Scientist: The target is a fibronectin type-III domain of usherin: PPEGLRAPTFHVISSTQAVVNISAPGKPNGIVSLYRLFSSSAHGAETVLSEGMATQQTLHGLQAFTNYSIGVEACTCFNCCSKGPTAELRTHPA

The starting nanobody, numbered sequentially along its chain, is: EVQLVESGGGVVQPGGSLRLSCAASGFTFSTNALYWYRQAAGIERELIAAITSDNDPGYVDSVKGRFTISRDNSENTMYLQMNSLRAEDTGLYYCATQDQDSSGEYNEYWGQGTLVTVSS

Predicted starting complex, target first:
Amino acid sequence: PPEGLRAPTFHVISSTQAVVNISAPGKPNGIVSLYRLFSSSAHGAETVLSEGMATQQTLHGLQAFTNYSIGVEACTCFNCCSKGPTAELRTHPA
Amino acid sequence: EVQLVESGGGVVQPGGSLRLSCAASGFTFSTNALYWYRQAAGIERELIAAITSDNDPGYVDSVKGRFTISRDNSENTMYLQMNSLRAEDTGLYYCATQDQDSSGEYNEYWGQGTLVTVSS
């Protein structure tokens, strides 16, 4: 599984959209075939917001004026995944 | 090397229109989000519009309905159509992008800016 994952960075475009930049893992331990963006709650629940092979992904349909804690999961195979640290994103007011 | 070159700025009366262009080179244009920022005197640069690699635009409220961002991936060029210009739109307009270097880190790249002056 990948190691050395970093928190994502963001460009908040609007109250509902953000562009997310995903840094490659420091130690990929293989060829990264999938990146997932997940949000986590204070209770530890996680929701997948986006996934794909691209290292720049767009989040749509976010709630206005809302804080999200967003992290990256990177996979080198179906069951070879690791999660990195989260960063906070705050959408604009509507 | 990544290069972004803005053009199309000028002096225009309130209510007028301008179309800005951003010619890009040195990176894979079609896979990167592109941004327009503006900077009025004494103020930090502010994001005003963005367009994703899949051609999905976003705007801040102050320009919605007046400005249209677009991209032409065959020409490696991004555009900003600015209509109904107001004095508060005066400033230096920059195009920007982010691209991943060989270490996997994203770096920001900026043009030199094109000046837009809206005055009567």
């Amino acid at each position: 599984p990948p190691e050395g994952l970093r928190a994502p960075t963001f460009h908040v475009i609007s109250s509902t959209q953000a562009v997310v930049n995903i840094s490659a893992p420091g130690k990929p331990n293989g060829i990264v075939s999938l990146y997932r963006l997940f949000s986590s709650s204070a209770h530890g629940a996680e929701t997948v917001l986006s996934e794909g092979m691209a290292t720049q992904q767009t989040l749509h349909g976010l709630q206005a004026f809302t804080n999200y804690s967003i992290g990256v999961e990177a996979c080198t195979c179906f069951n070879c995944c690791s999660k990195g640290p989260t960063a906070e994103l705050r959408t604009h007011p509507a | 090397e990544v290069q972004l070159v803005e053009s199309g700025g000028g002096v225009v009366q309130p209510g007028g229109s301008l179309r800005l262009s951003c010619a890009a080179s040195g990176f894979t244009f079609s896979t990167n989000a592109l941004y327009w920022y503006r900077q009025a005197a004494g103020i930090e640069r502010e994001l005003i519009a963005a367009i994703t690699s899949d051609n999905d635009p976003g705007y801040v409220d102050s320009v919605k309905g007046r400005f249209t961002i677009s991209r032409d991936n065959s020409e490696n060029t991004m555009y900003l159509q600015m209509n109904s210009l107001r004095a508060e739109d005066t400033g230096l307009y920059y195009c920007a992008t982010q691209d991943q270097d060989s270490s996997g880190e994203y770096n920001e790249y900026w043009g030199q800016g094109t000046l837009v002056t809206v005055s009567s």

Colleague: Every structure and every effect on binding here is computed, not measured.

Scientist: The first round is Y35R, in the binder's CDR1. What happens?

Colleague: The starting design has no reliable pose, so the tyrosine's partners are unknown. The change is expected to hurt. The arginine variant cannot be placed reliably either, leaving no contacts to explain why.

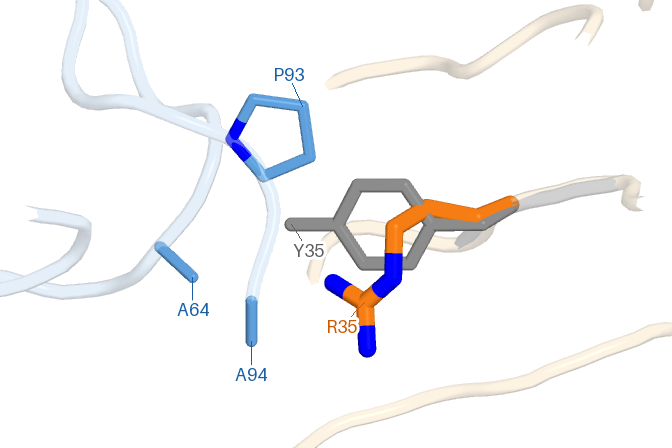
Y35R near target A64, P93 and A94, with the old binder laid onto the new pose, the old side chain gray, the new one orange and target residues blue. Dashes in these pictures mark polar contacts in a single prediction; a bond that most other predictions lack is treated as absent in the text.

Scientist: What about A50F, a much larger side chain in CDR2?

Colleague: The alanine's contacts are also unknown. Predicted binding is weaker with phenylalanine, and the pose stays uncertain, so the start remains the baseline.

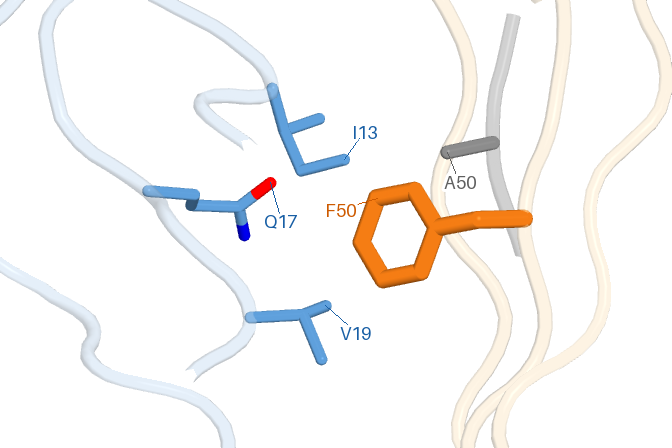
A50F with target I13, Q17 and V19.

Scientist: And Q98G, which removes a side chain from CDR3?

Colleague: The glutamine has no assignable partner, and its removal is computed to be unfavorable. Glycine can loosen a loop, but without a dependable structure the cause is open.

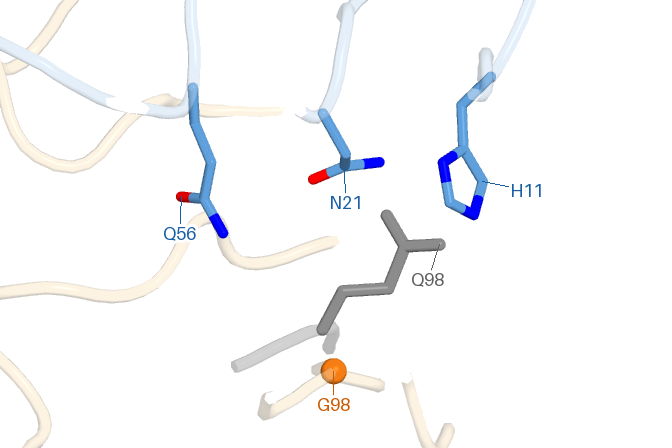
Q98G with target H11, N21 and Q56.

Scientist: How does glycine fare in CDR1, as A33G?

Colleague: Again, there is no telling what the alanine touches. This change is expected to hurt, and no clear pose emerges to account for it.

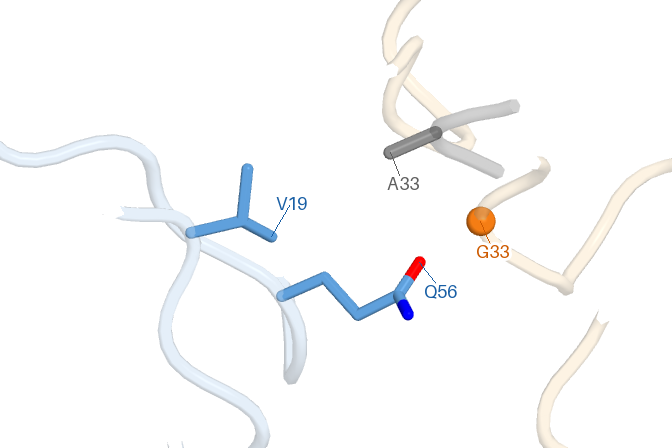
A33G with target V19 and Q56.

Scientist: Q98L swaps that CDR3 glutamine, with its unknown contacts, for a hydrophobic residue. What follows?

Colleague: Predicted binding is stronger, and Q98L enters the baseline. The binder now has a defined pose, with L98 resting against target H11. A nonpolar side chain may suit the histidine ring better than an amide does.

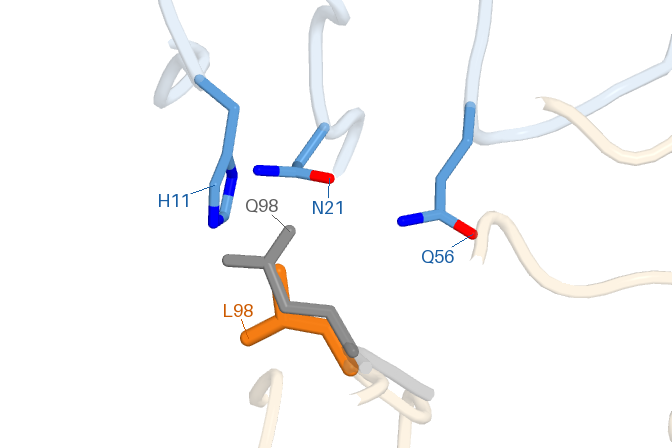
Q98L with target H11, N21 and Q56.

Scientist: On that baseline, what does T52Q do in CDR2?

Colleague: The threonine only grazes target V19 and T58. Glutamine is computed to be highly unfavorable, and the pose becomes uncertain. Perhaps a longer polar side chain fits poorly beside the target's valine.

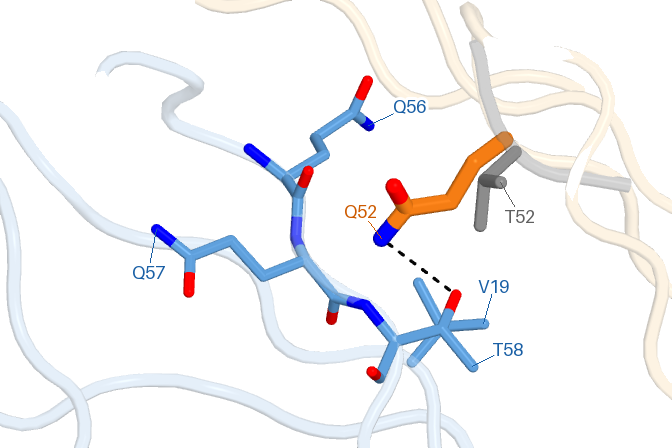
T52Q with target V19, Q56, Q57 and T58.

Scientist: Nearby, D54N removes a negative charge from the binder. Does that matter?

Colleague: The aspartate has no consistent contact with the target. Predicted binding is much weaker with asparagine, and the binder loses its clear placement. Direct contacts don't explain this, though loop shape or longer-range electrostatics might.

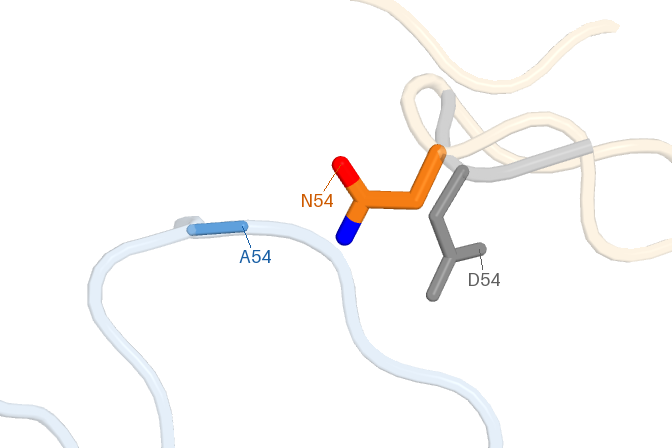
D54N with target A54.

Scientist: What about Y106W in CDR3?

Colleague: The tyrosine lies against target N21, I22 and Q56, with hydrogen bonds to the backbones of I22 and T55 and to the T55 side chain. Tryptophan is expected to help, and joins the baseline. It keeps that packing and the I22 bond, and now leans on T55 instead of hydrogen-bonding to it. The broader ring probably covers this patch well enough to offset the lost bonds, including one from the binder's G104 backbone to target R6.

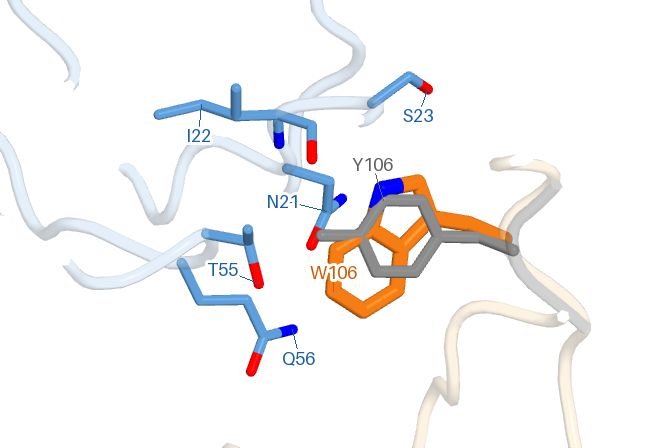
Y106W with target N21, I22, S23, T55 and Q56.

Scientist: So W106 covers target N21, I22, T55 and Q56. How does W106R compare?

Colleague: It is computed to be very unfavorable, with no trustworthy pose. Arginine is large and donates hydrogen bonds too, but a flexible, charged chain is presumably a poor substitute for an aromatic surface.

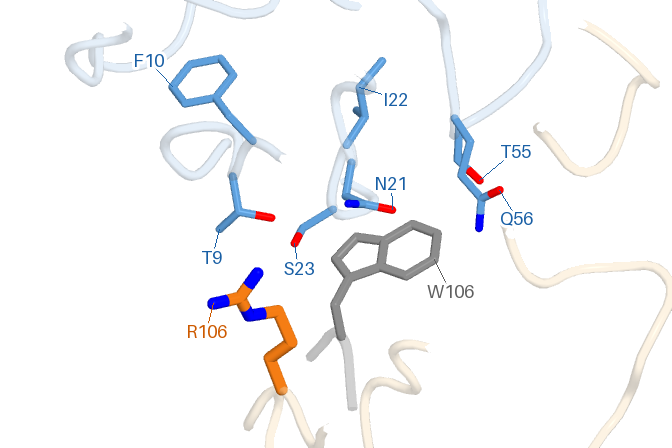
W106R with target residues including N21, I22, T55 and Q56.

Scientist: Back in CDR1, what does Y35T do?

Colleague: In this baseline the tyrosine sits against target H11. Threonine makes predicted binding far weaker and leaves the pose unresolved. It may be too short to reach the histidine.

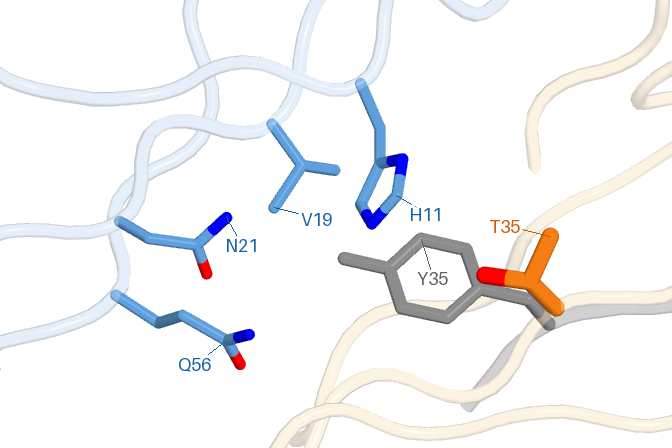
Y35T with target H11, V19, N21 and Q56.

Scientist: G58Q adds a side chain in CDR2. What is the result?

Colleague: The glycine just brushes target I13 and Q17. Glutamine is expected to hurt badly, and the binder can no longer be placed with confidence. There may be little room here, or the backbone may need glycine's freedom.

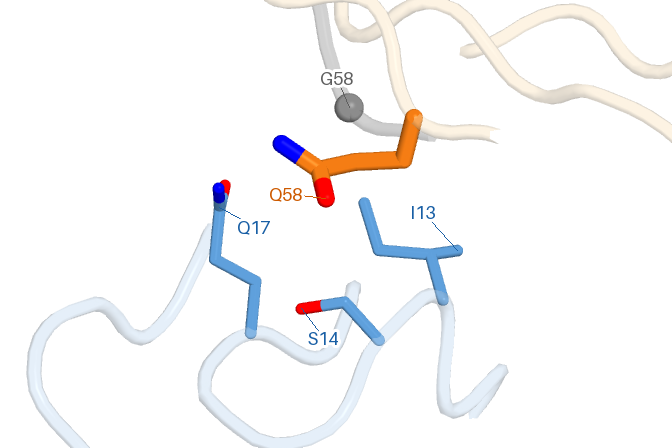
G58Q with target I13, S14 and Q17.

Scientist: And a small polar residue in CDR3, with W106S?

Colleague: The tryptophan spans its patch around target N21 and bonds to the I22 backbone. With serine, predicted binding is much weaker and no firm pose remains. Together with arginine, this suggests that the patch favors an aromatic ring over hydrogen-bonding ability alone.

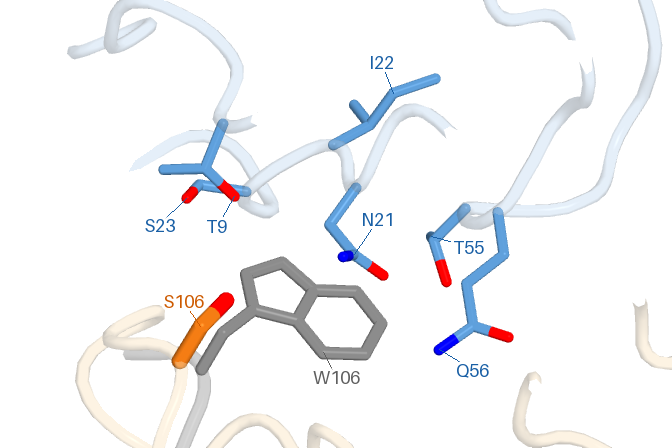
W106S with target residues including N21, I22, T55 and Q56.

Scientist: What does a ring do in CDR2 on this baseline, with A50Y?

Colleague: The alanine's methyl group nestles against target I13. Tyrosine is computed to be strongly unfavorable, and the pose becomes unreliable. Like phenylalanine earlier, it is probably too bulky for the space.

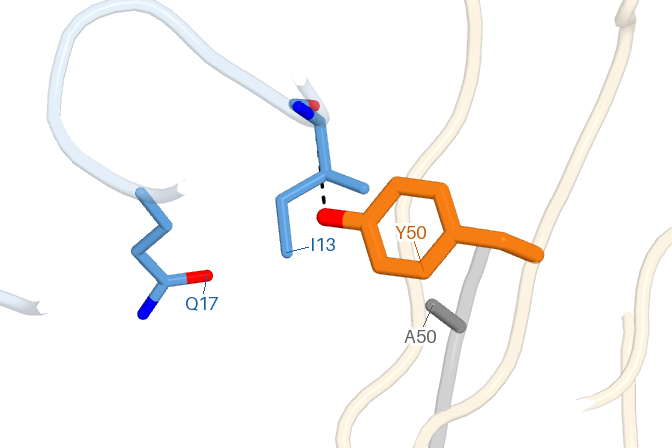
A50Y with target I13 and Q17.

Scientist: T52V replaces a hydroxyl with a methyl in the same loop. How does that round go?

Colleague: At this point the threonine makes only glancing contact with target T58. Valine is expected to help, and is carried forward. It packs against target V19, although a hydrogen bond from binder Y37 to target H11 disappears. Valine keeps threonine's compact, branched shape, and likely offers V19 a better hydrophobic partner than threonine or glutamine.

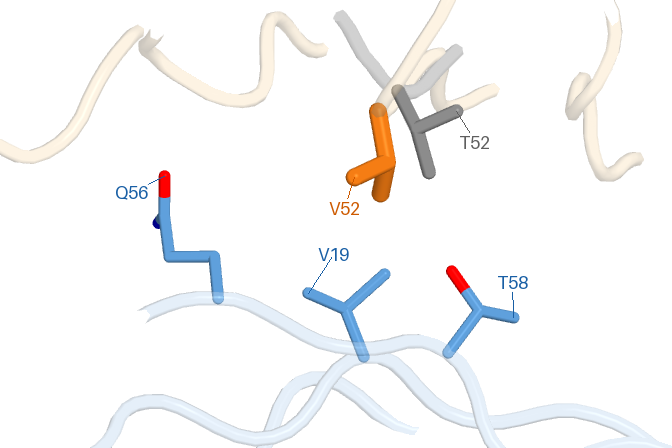
T52V with target V19, Q56 and T58.

Scientist: Then L98G removes the CDR3 leucine that rests on target H11. What is predicted?

Colleague: The change is computed to be favorable, and becomes part of the baseline. G98 only skims target Q56, but contacts appear elsewhere: binder Y35 meets target V19, framework L47 meets target H11, and binder E108 hydrogen-bonds to H11. Removing the leucine may let these residues settle closer. Glycine here is expected to hurt in the starting design, so its value seems to depend on the surrounding sequence, which now includes V52 and W106.

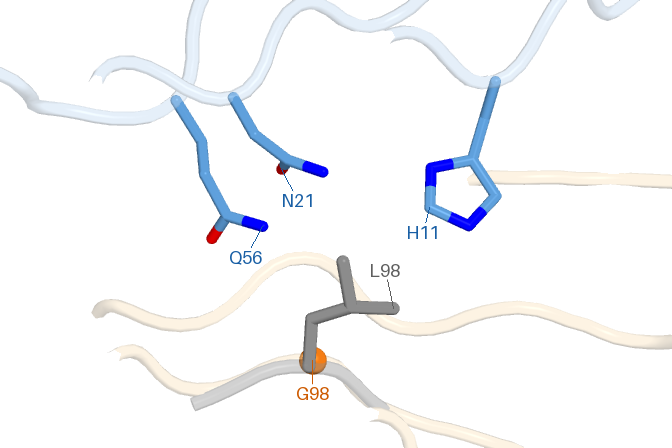
L98G with target H11, N21 and Q56.

Scientist: What about a different ring in CDR1, Y35H?

Colleague: The tyrosine now hydrogen-bonds to target H11 and presses against both H11 and V19. Predicted binding is far weaker with histidine, and the pose is in doubt. The smaller, more polar ring probably cannot span both partners.

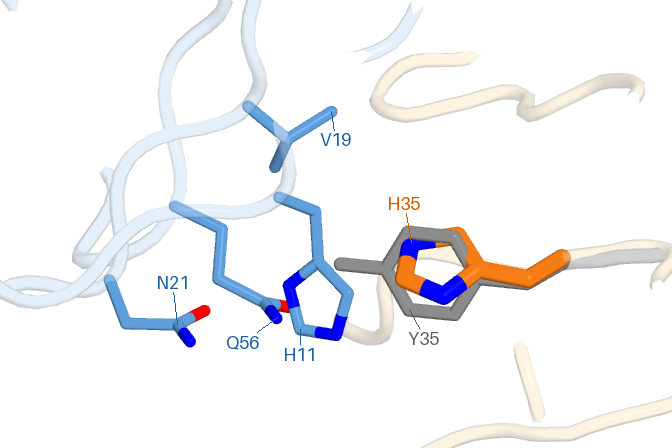
Y35H with target H11, V19, N21 and Q56, the variant laid onto the earlier design's pose.

Scientist: And Y35K, replacing that same partner of target H11 and V19 with a long chain?

Colleague: Lysine is expected to hurt greatly. It still lies against H11, but loses the hydrogen bond and the V19 contact. Tyrosine seems to combine reach, a flat surface and a well-placed hydroxyl in a way that arginine, threonine, histidine and lysine do not.

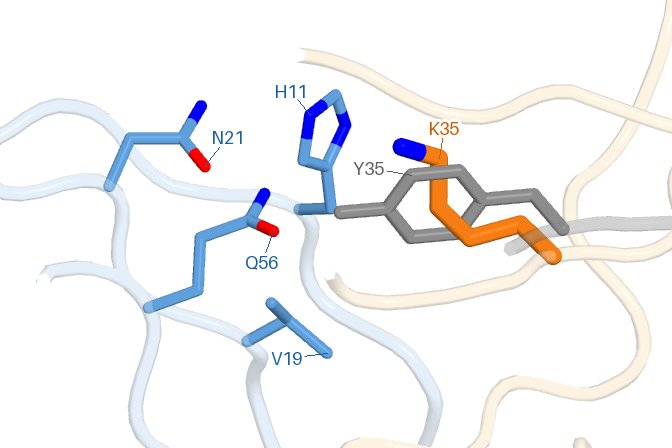
Y35K with target H11, V19, N21 and Q56.

Scientist: How does P57Q fare in CDR2?

Colleague: The proline lightly touches target Q17. Predicted binding is essentially unchanged, so the baseline keeps proline. The backbone of binder Q57 hydrogen-bonds to Q17, but its side chain finds no partner, which may be why the swap matters little.

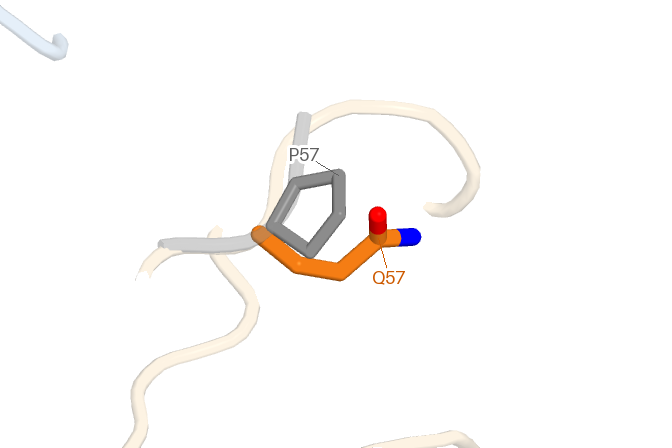
P57Q, with no target residue near enough to be drawn.

Scientist: What about A50I, where the binder's alanine sits against target I13?

Colleague: It is computed to be highly unfavorable. Isoleucine contacts target I13 and V19, and new hydrogen bonds link binder Y35 to target Q56 and the binder's P57 backbone to target Q17. However, Y35 loses its packing against V19. The added bulk may displace the tyrosine, so extra contacts need not mean a better fit.

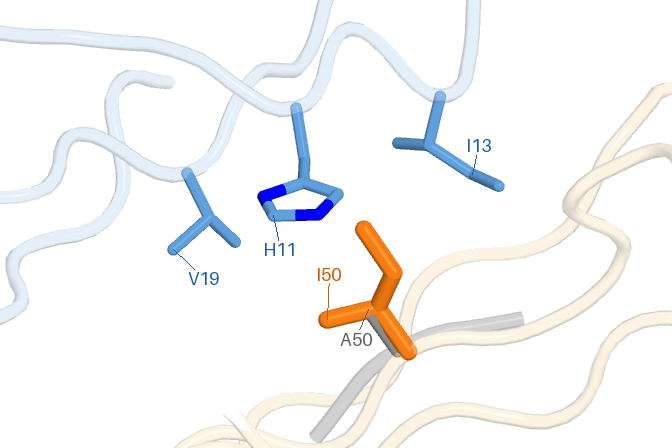
A50I with target H11, I13 and V19.

Scientist: Which design comes out best overall?

Colleague: The one carrying T52V, Q98G and Y106W, with position 98 reached by way of leucine. Its predicted binding is far stronger than the start's, and its interface is modelled with confidence.

Its sequence is: EVQLVESGGGVVQPGGSLRLSCAASGFTFSTNALYWYRQAAGIERELIAAIVSDNDPGYVDSVKGRFTISRDNSENTMYLQMNSLRAEDTGLYYCATGDQDSSGEWNEYWGQGTLVTVSS

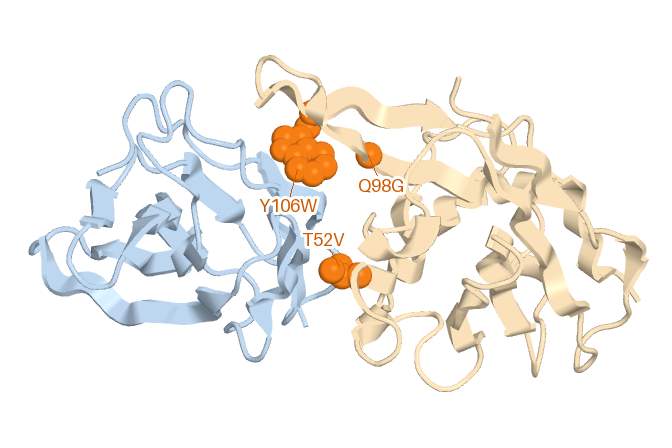
The whole final complex, with the target pale blue, the binder pale orange and side chains that differ from the start as orange spheres.

Scientist: So what does this target want from a binder?

Colleague: The predictions favor aromatic residues at two binder positions: tyrosine at 35 against target H11 and V19, and tryptophan at 106 across target N21, I22, T55 and Q56. In CDR2 they favor compact nonpolar side chains, with alanine at 50 against target I13 and valine at 52 against target V19. With those in place, glycine is preferred to leucine at 98, apparently letting binder L47 and E108 close in on target H11.

Modelled hydrogen bonds surround this core, including binder D56 to target T58 and H60, binder D61 to target S15, and binder Q100 to the backbone of target A24, though no round tests those positions.

The predictions argue against bulk at binder position 50, glutamine at 52 or 58, replacing Y35, or giving up the aromatic ring at 106. They also favor keeping the binder's D54 over asparagine, even though it has no steady partner on the target.